Nanobody design against UPF0102 protein AFM12_07820

The target is UPF0102 protein AFM12_07820 from Spirosomataceae.

Target sequence: MAKNKRKVGEKGEQWAVDFLVAKGYEIIERNYQASRYEIDIIARQGEWLVFVEVKLRGDQDHGLPEDNAGKAKQNFLIKGADIYLNQNDWDGKVRFDLIAITVRPFEIVHFEDAFY

Starting nanobody, numbered sequentially along the chain: QVQLVESGGGLVQPGGRLRLSCAASGFTFEDMFLQWYRQSPGTERELVAAIAPFGSSADYGDSVKGRFTISRDNAKTTVYLEMNSLKPEDTATYYCSAVFQGRIYWGRGTQVTVSS

A model of the two together, with the target as the first chain:
Amino acid sequence: MAKNKRKVGEKGEQWAVDFLVAKGYEIIERNYQASRYEIDIIARQGEWLVFVEVKLRGDQDHGLPEDNAGKAKQNFLIKGADIYLNQNDWDGKVRFDLIAITVRPFEIVHFEDAFY
Amino acid sequence: QVQLVESGGGLVQPGGRLRLSCAASGFTFEDMFLQWYRQSPGTERELVAAIAPFGSSADYGDSVKGRFTISRDNAKTTVYLEMNSLKPEDTATYYCSAVFQGRIYWGRGTQVTVSS
Repeated sequence: MAKNKRKVGEKGEQWAVDFLVAKGYEIIERNYQASRYEIDIIARQGEWLVFVEVKLRGDQDHGLPEDNAGKAKQNFLIKGADIYLNQNDWDGKVRFDLIAITVRPFEIVHFEDAFY
Repeated sequence: QVQLVESGGGLVQPGGRLRLSCAASGFTFEDMFLQWYRQSPGTERELVAAIAPFGSSADYGDSVKGRFTISRDNAKTTVYLEMNSLKPEDTATYYCSAVFQGRIYWGRGTQVTVSS
């Protein structure tokens, strides 16, 4: 069970990376860790530096309500991004995106500027 | 190694139609993100259309929405671009591309010229 969840998560991240590359993004970092904070994908598109959270659902017939764990992870992402920006001079714009992926049937949705 | 070969370009009158084809060989086609890009001299390549793995969703550039349709035939390992209501500003070299495991692969391009 834990092994399958990790393998599905790695596949989801790869799909999100490939999706972004297909749309012309440059991938800067994957699985960036700073202190206890994680960022799934850091990408660049023109003047935008984009911090991306990937959500993967393996089964379409189970709808989940919005949960507070999602907001907590988004706050961790924002803090990780602050550390990244302090360590890397960036004078352009910054954006936080969400990529949501489901697998049965396969669907990928990109929410630009999804949180702050 | 992924190889992509475009065909179907040519000269067409404004308001006309063309169907571009891109034959792919190499890795698992159905797992690839597939795209059409175009480029006019002196400009950067711009995304025209993209189709997700398994044909589940498609995205289009704003200038071609409603006029162009991307599709894929996994059995023939071919991606298509149906181009309707062509305008002179659609004149460009059209490139097929594929993304797999973080790498983008490009075809050599096919010329489309829309002129009265």

Every structure and outcome here is a computed view of the interface, and none is a laboratory measurement.

The first mutant carries Phe33→Lys in the nanobody's CDR1, where the phenyl ring rests against Trp15, Asp18, Phe19 and Ala22 on a target helix. The mutation is predicted to weaken binding greatly, and the starting design remains the parent. No reliable bound structure emerges. A flexible, charged side chain is probably a poor substitute for a flat ring on this largely hydrophobic patch.

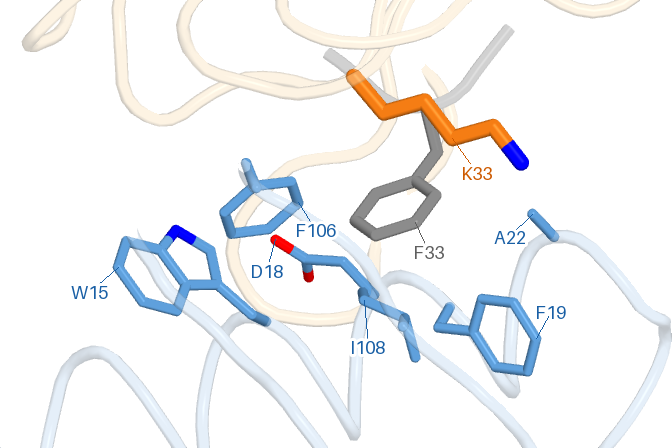
Phe33→Lys, with the old side chain in gray, the new one in orange and target residues, including Trp15, Asp18, Phe19 and Ala22, in blue. Dashes in these pictures mark polar contacts in a single prediction; only those that persist from model to model count as bonds in the text.

Phe33→Tyr is next combined with Phe54→Met in CDR2 and Val99→Trp in CDR3. In the parent, Phe33 lies on the helix, Phe54 meets the target's loop residue Phe106, and Val99 sits against the target's Asp18, Val21 and Ala22. Predicted binding is much weaker, so the mutant is dropped. Its placement on the target is uncertain. Tryptophan may be too bulky for the valine's site, but the three effects cannot be separated.

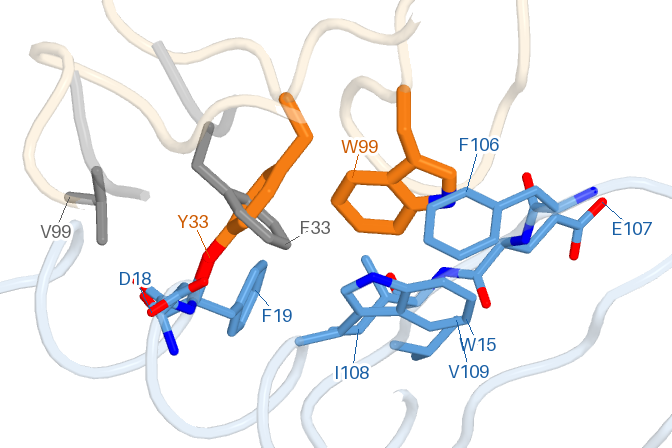
Phe33→Tyr and Val99→Trp near target residues including Trp15, Asp18, Phe19 and Phe106.

Phe100→Trp enlarges a CDR3 residue that only grazes the target's Asp18. Predicted binding hardly changes, and the parent stays. The larger ring also just brushes Asp18, so it seems to find no extra surface. Elsewhere, the nanobody's Asp31 gains a salt bridge to the target's Lys11, while its Gln35 and Leu47 lose contact with the target's Ala22 and Lys23, respectively.

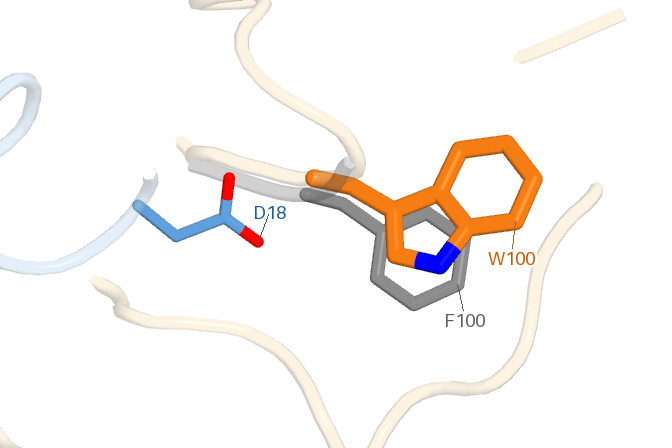
Phe100→Trp beside the target's Asp18.

Val99→Asn replaces the small branched side chain that nestles against the target's Asp18, Val21 and Ala22. On its own, this is predicted to weaken binding sharply, and it is not kept. The model cannot settle on a bound arrangement. Asparagine is similar in size to valine, so polarity is the likelier problem: an amide pressed against valine and alanine would give up water with little in return.

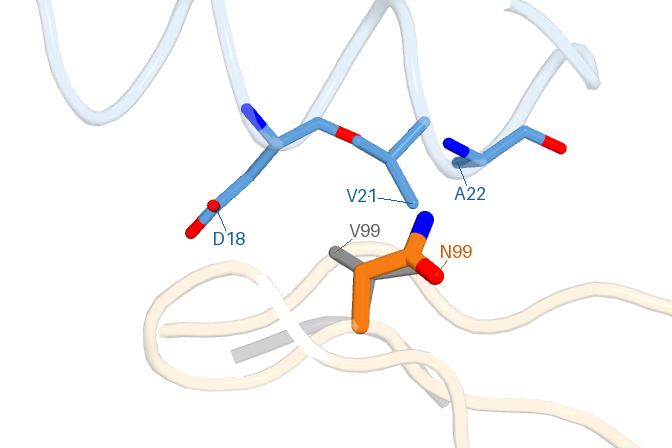
Val99→Asn laid onto the parent's pose, with the target's Asp18, Val21 and Ala22.

Another mutant joins Pro53→Ser in CDR2 with Gln101→Ser and Ile104→Arg in CDR3. Pro53 leans on the target's Phe106, Gln101 hydrogen-bonds through its backbone to the target's Asp18, and Ile104 skims the target's Val21. Together the mutations are predicted to weaken binding greatly, and the parent is unchanged. There is no dependable complex to inspect. Losing proline could loosen CDR2 and its contact with Phe106, though no single mutation can be blamed.

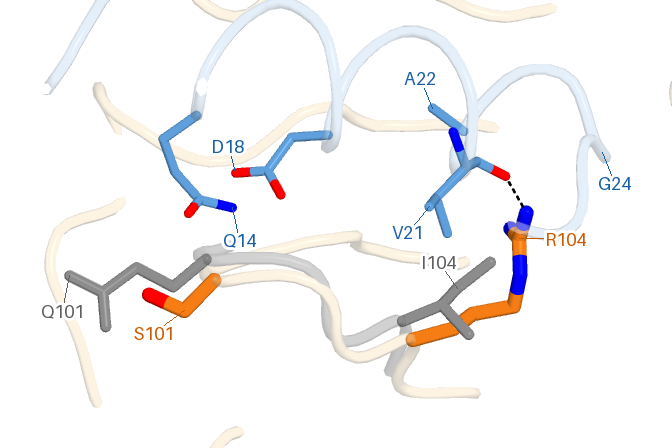
Gln101→Ser and Ile104→Arg near the target's Gln14, Asp18, Val21, Ala22 and Gly24.

Phe33→Met, Gln35→Met and Val99→Lys alter three nanobody residues that all touch the target's Ala22, with Phe33 and Val99 also covering the neighboring helix surface. A large loss of binding is predicted, and the set is discarded. Again the bound structure is unresolved. Removing the ring and placing a charge at position 99 are both plausible causes, in line with the single mutants at those sites.

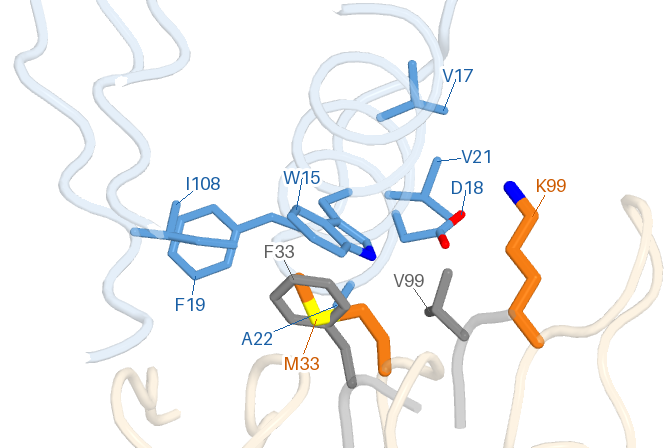
Phe33→Met and Val99→Lys with target residues including Trp15, Asp18, Phe19, Val21 and Ala22.

Ala52→Ile lengthens a CDR2 side chain that scarcely reaches the target's Phe106 and Ile108. This mutation is predicted to strengthen binding, and the mutant becomes the parent. Ile52 makes contact with the target's Phe19, Phe106 and Glu107. It probably fills hydrophobic space that alanine leaves empty between the helix and the start of the target's strand.

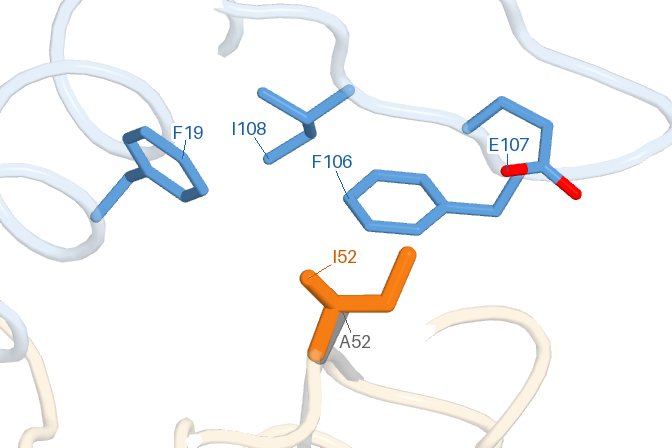
Ala52→Ile among the target's Phe19, Phe106, Glu107 and Ile108.

Ile52→Leu then reshapes that side chain, which lies against the target's Phe19, Phe106 and Glu107. The prediction shows essentially the same binding, and isoleucine is retained. Leucine keeps both aromatic neighbors and touches the target's Ile108 in place of Glu107. The site appears to care more about hydrophobic bulk than about where the chain branches.

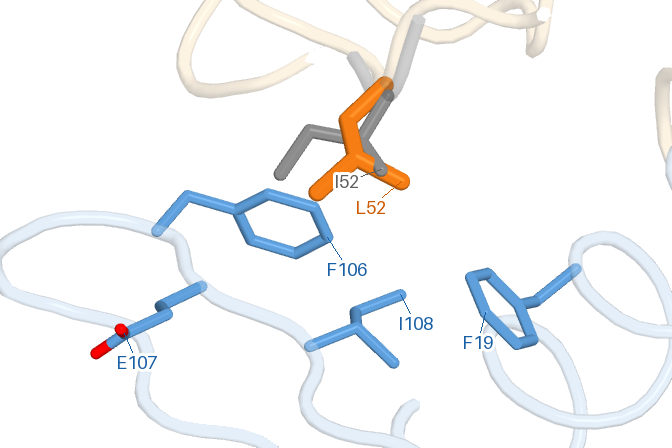
Ile52→Leu with the target's Phe19, Phe106, Glu107 and Ile108.

Arg103→Lys changes a CDR3 residue with no consistent target contact. It is predicted to leave binding about as it is, so Arg103 stays. Lysine finds no lasting partner either, as might be expected when one positive side chain replaces another away from the interface.

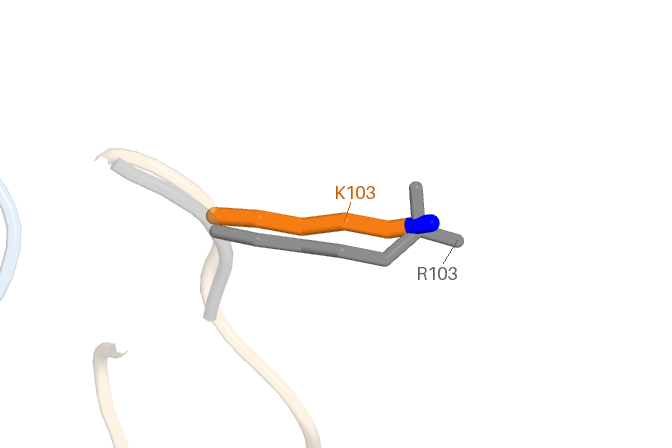
Arg103→Lys, with no target residue near enough to draw.

Ser56→Pro falls in CDR2, where the current parent's serine only lightly touches the target's Phe106. Binding is predicted to be similar, and the mutation is not adopted. Proline has no persistent contact with the target, which suggests that the serine contributes little in this parent.

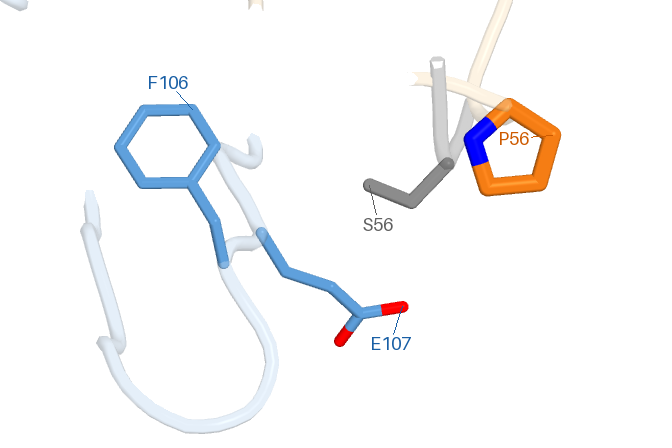
Ser56→Pro near the target's Phe106 and Glu107.

Phe33→Trp, Pro53→Val and Gly102→Glu come together in the next mutant. Phe33 now sits against the target's Trp15, Asp18, Phe19 and Ile108, Pro53 touches the target's Phe106, and the backbone of Gly102 hydrogen-bonds to Asp18. The combination is predicted to weaken binding severely and is set aside. It yields no trustworthy docked structure. Tryptophan may crowd its site, and glutamate could repel the target's Asp18, but neither effect is isolated.

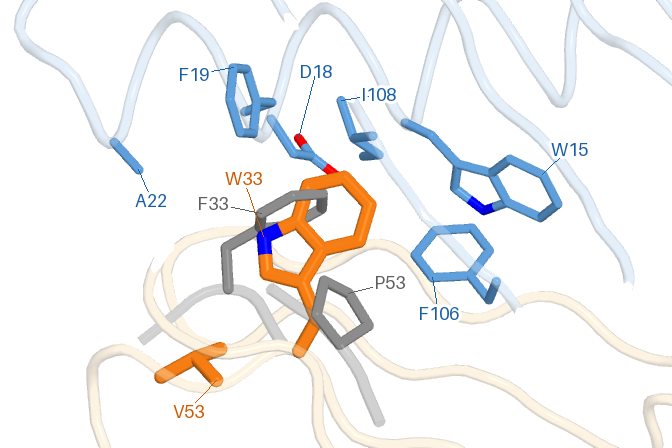
Phe33→Trp and Pro53→Val with target residues including Trp15, Asp18, Phe19 and Phe106.

Phe33→His is tried with Ser56→Met and Ile104→Trp. Phe33 holds its place on the helix, while Ser56 and Ile104 make only glancing contact with the target's Phe106 and Val21, respectively. This mutant is predicted to bind more weakly, and the parent stands. His33 hydrogen-bonds to the target backbone at Trp15 and Phe19 but no longer rests against Trp15 or Ile108. Met56 settles on Phe106, and Trp104 covers the target's Val21 and Ala22. The nanobody's Phe54 and Gln101 also gain contacts, but its Gln35 and Tyr37 let go of Ala22, and its Asp59 loses a salt bridge to the target's Lys23. A more polar ring at position 33 may outweigh the gains, although the mutations share the result.

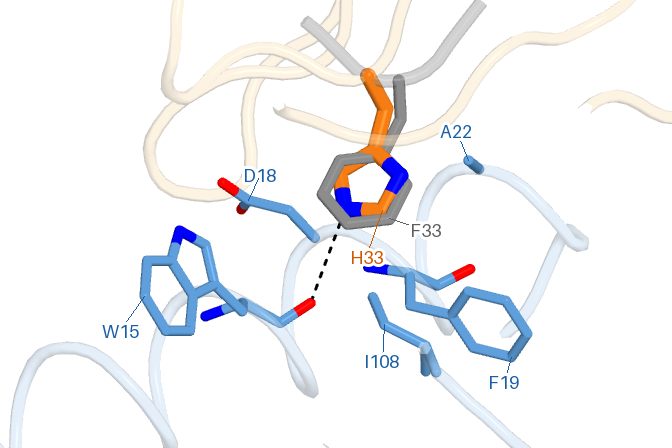
Phe33→His with the target's Trp15, Asp18, Phe19, Ala22 and Ile108.

Asp31→Glu adds a methylene group to a CDR1 residue that has no regular contact with the target. Stronger binding is predicted, and this mutant becomes the parent. Glu31 has no stable partner on the target either, so the contacts do not explain the gain.

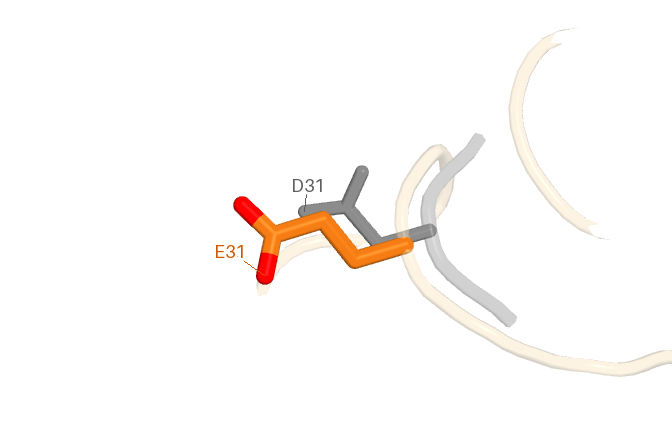
Asp31→Glu, with no target residue within drawing range.

Phe54→Ile removes the CDR2 ring that lies against the target's Phe106. Predicted binding is little affected, and Phe54 is kept. Isoleucine does not maintain the contact, which implies that this aromatic pairing is less important than the one made by the nanobody's Phe33.

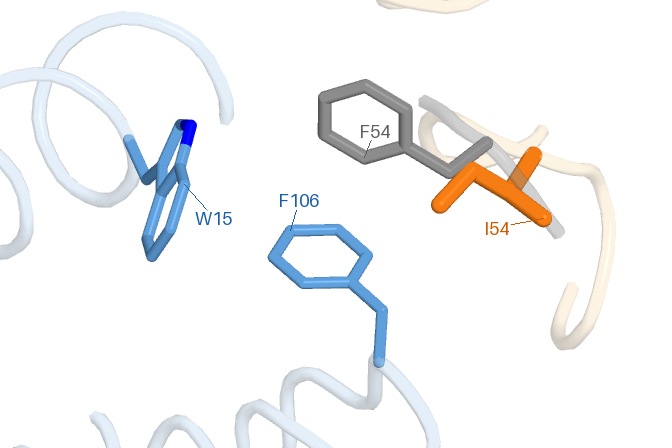
Phe54→Ile near the target's Trp15 and Phe106.

Phe33→Tyr, this time alone, adds a hydroxyl to the ring that contacts the target's Trp15, Asp18, Phe19 and Ile108. The mutation is predicted to weaken binding and is not carried forward. Tyr33 hydrogen-bonds to the backbone of Trp15 and touches Asp18, Phe19 and the target's Ala22, but no longer lies against Trp15 or Ile108. The nanobody's Glu31 gains a salt bridge to the target's Lys11, while its Tyr37 and Asp59 lose their links to the target's Gly24 and Lys23. As with histidine, a new hydrogen bond does not seem to repay the disturbed hydrophobic fit.

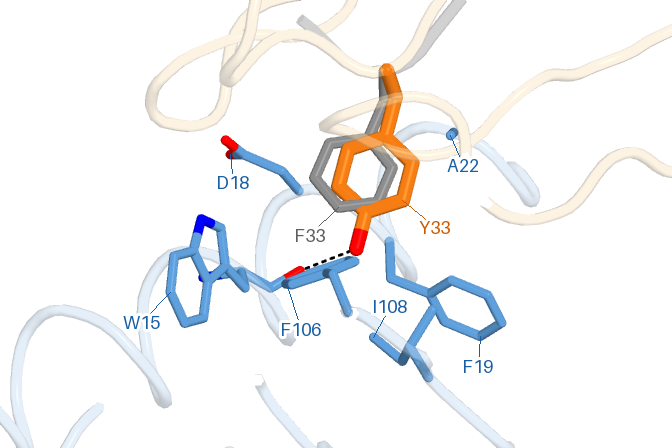
Phe33→Tyr with target residues including Trp15, Asp18, Phe19, Ala22 and Ile108.

Asp59→Glu extends the CDR2 side chain that forms a salt bridge with the target's Lys23. No appreciable change in binding is predicted, and the parent keeps Asp59. Glutamate makes the same bridge, probably because the flexible lysine can meet an acid of either length.

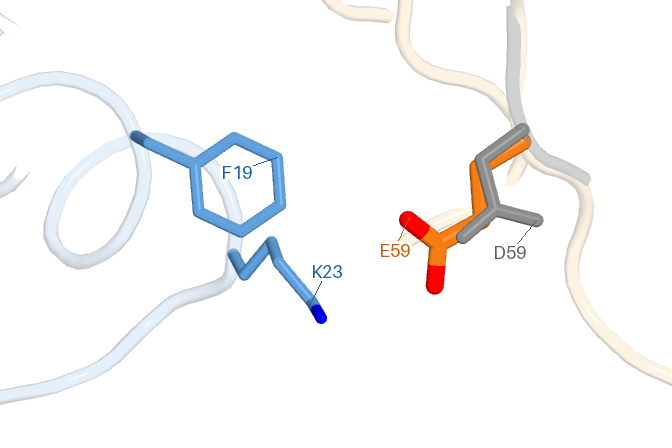
Asp59→Glu with the target's Phe19 and Lys23.

Met32→Ala in CDR1 is combined with Phe100→Gly and Ile104→Arg in CDR3. Met32 has no sustained target contact, Phe100 grazes the target's Asp18, and Ile104 now rests on the target's Val21. The mutant is predicted to strengthen binding and becomes the parent. Ala32 and Gly100 engage the target no more than the residues they replace, but Arg104 hydrogen-bonds to the backbone of Val21 and the adjacent Ala22. Elsewhere in the nanobody, Glu31 pairs with the target's Lys11, Phe33 reaches Ala22, and Gln35 hydrogen-bonds to the Ala22 backbone. Its Tyr37 loses hydrogen bonds to the target's Ala22 and Gly24, and its Asp59 leaves the target's Lys23. Arginine may suit the exposed carbonyls near the end of the helix. However, it is never tested alone and also appears in the much weaker mutant with Ser53 and Ser101, so the credit belongs to the set.

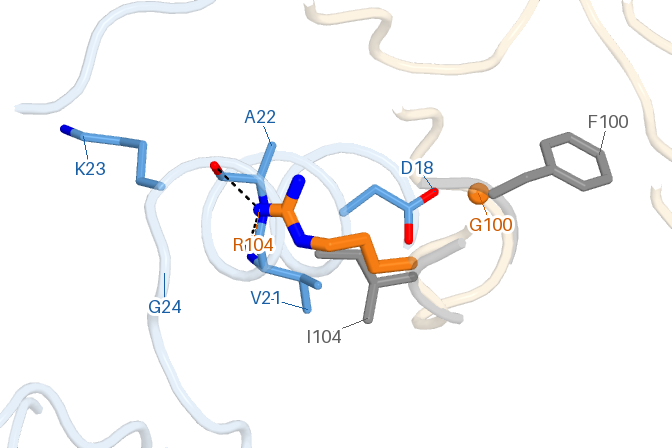
Ile104→Arg and Phe100→Gly with the target's Asp18, Val21, Ala22, Lys23 and Gly24.

That mutant is the best design overall. It carries Asp31→Glu, Met32→Ala, Ala52→Ile, Phe100→Gly and Ile104→Arg, has a confidently modelled interface, and is predicted to bind far more strongly than the starting nanobody.

Final sequence: QVQLVESGGGLVQPGGRLRLSCAASGFTFEEAFLQWYRQSPGTERELVAAIIPFGSSADYGDSVKGRFTISRDNAKTTVYLEMNSLKPEDTATYYCSAVGQGRRYWGRGTQVTVSS

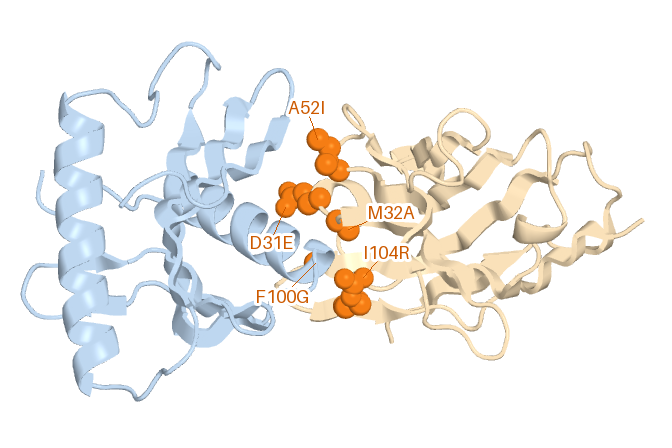
The final complex, with the target in pale blue, the nanobody in pale orange and side chains that differ from the start as orange spheres.

The predictions favor a binder that covers the target's helix from Trp15 to Ala22 along with the nearby Phe106 and Ile108. In the nanobody, this means phenylalanine at position 33, a small hydrophobic valine at 99, and isoleucine or leucine at 52. Polar contacts surround that core: the backbones of Gln101 and Gly102 bond to the target's Asp18, and Gln35 and Arg104 bond to the target backbone near the helix end. Glutamate is favored at nanobody position 31, though its bridge to the target's Lys11 comes and goes. Positions 54, 56, 59, 100 and 103 tolerate the single substitutions tried.

The predictions argue against charge or added polarity at nanobody position 33, even when it brings a hydrogen bond, and against a polar residue at 99. Larger residues at either site, and replacements for Pro53, Gln101 or Gly102, also call for caution, although most of that evidence comes from combined mutations.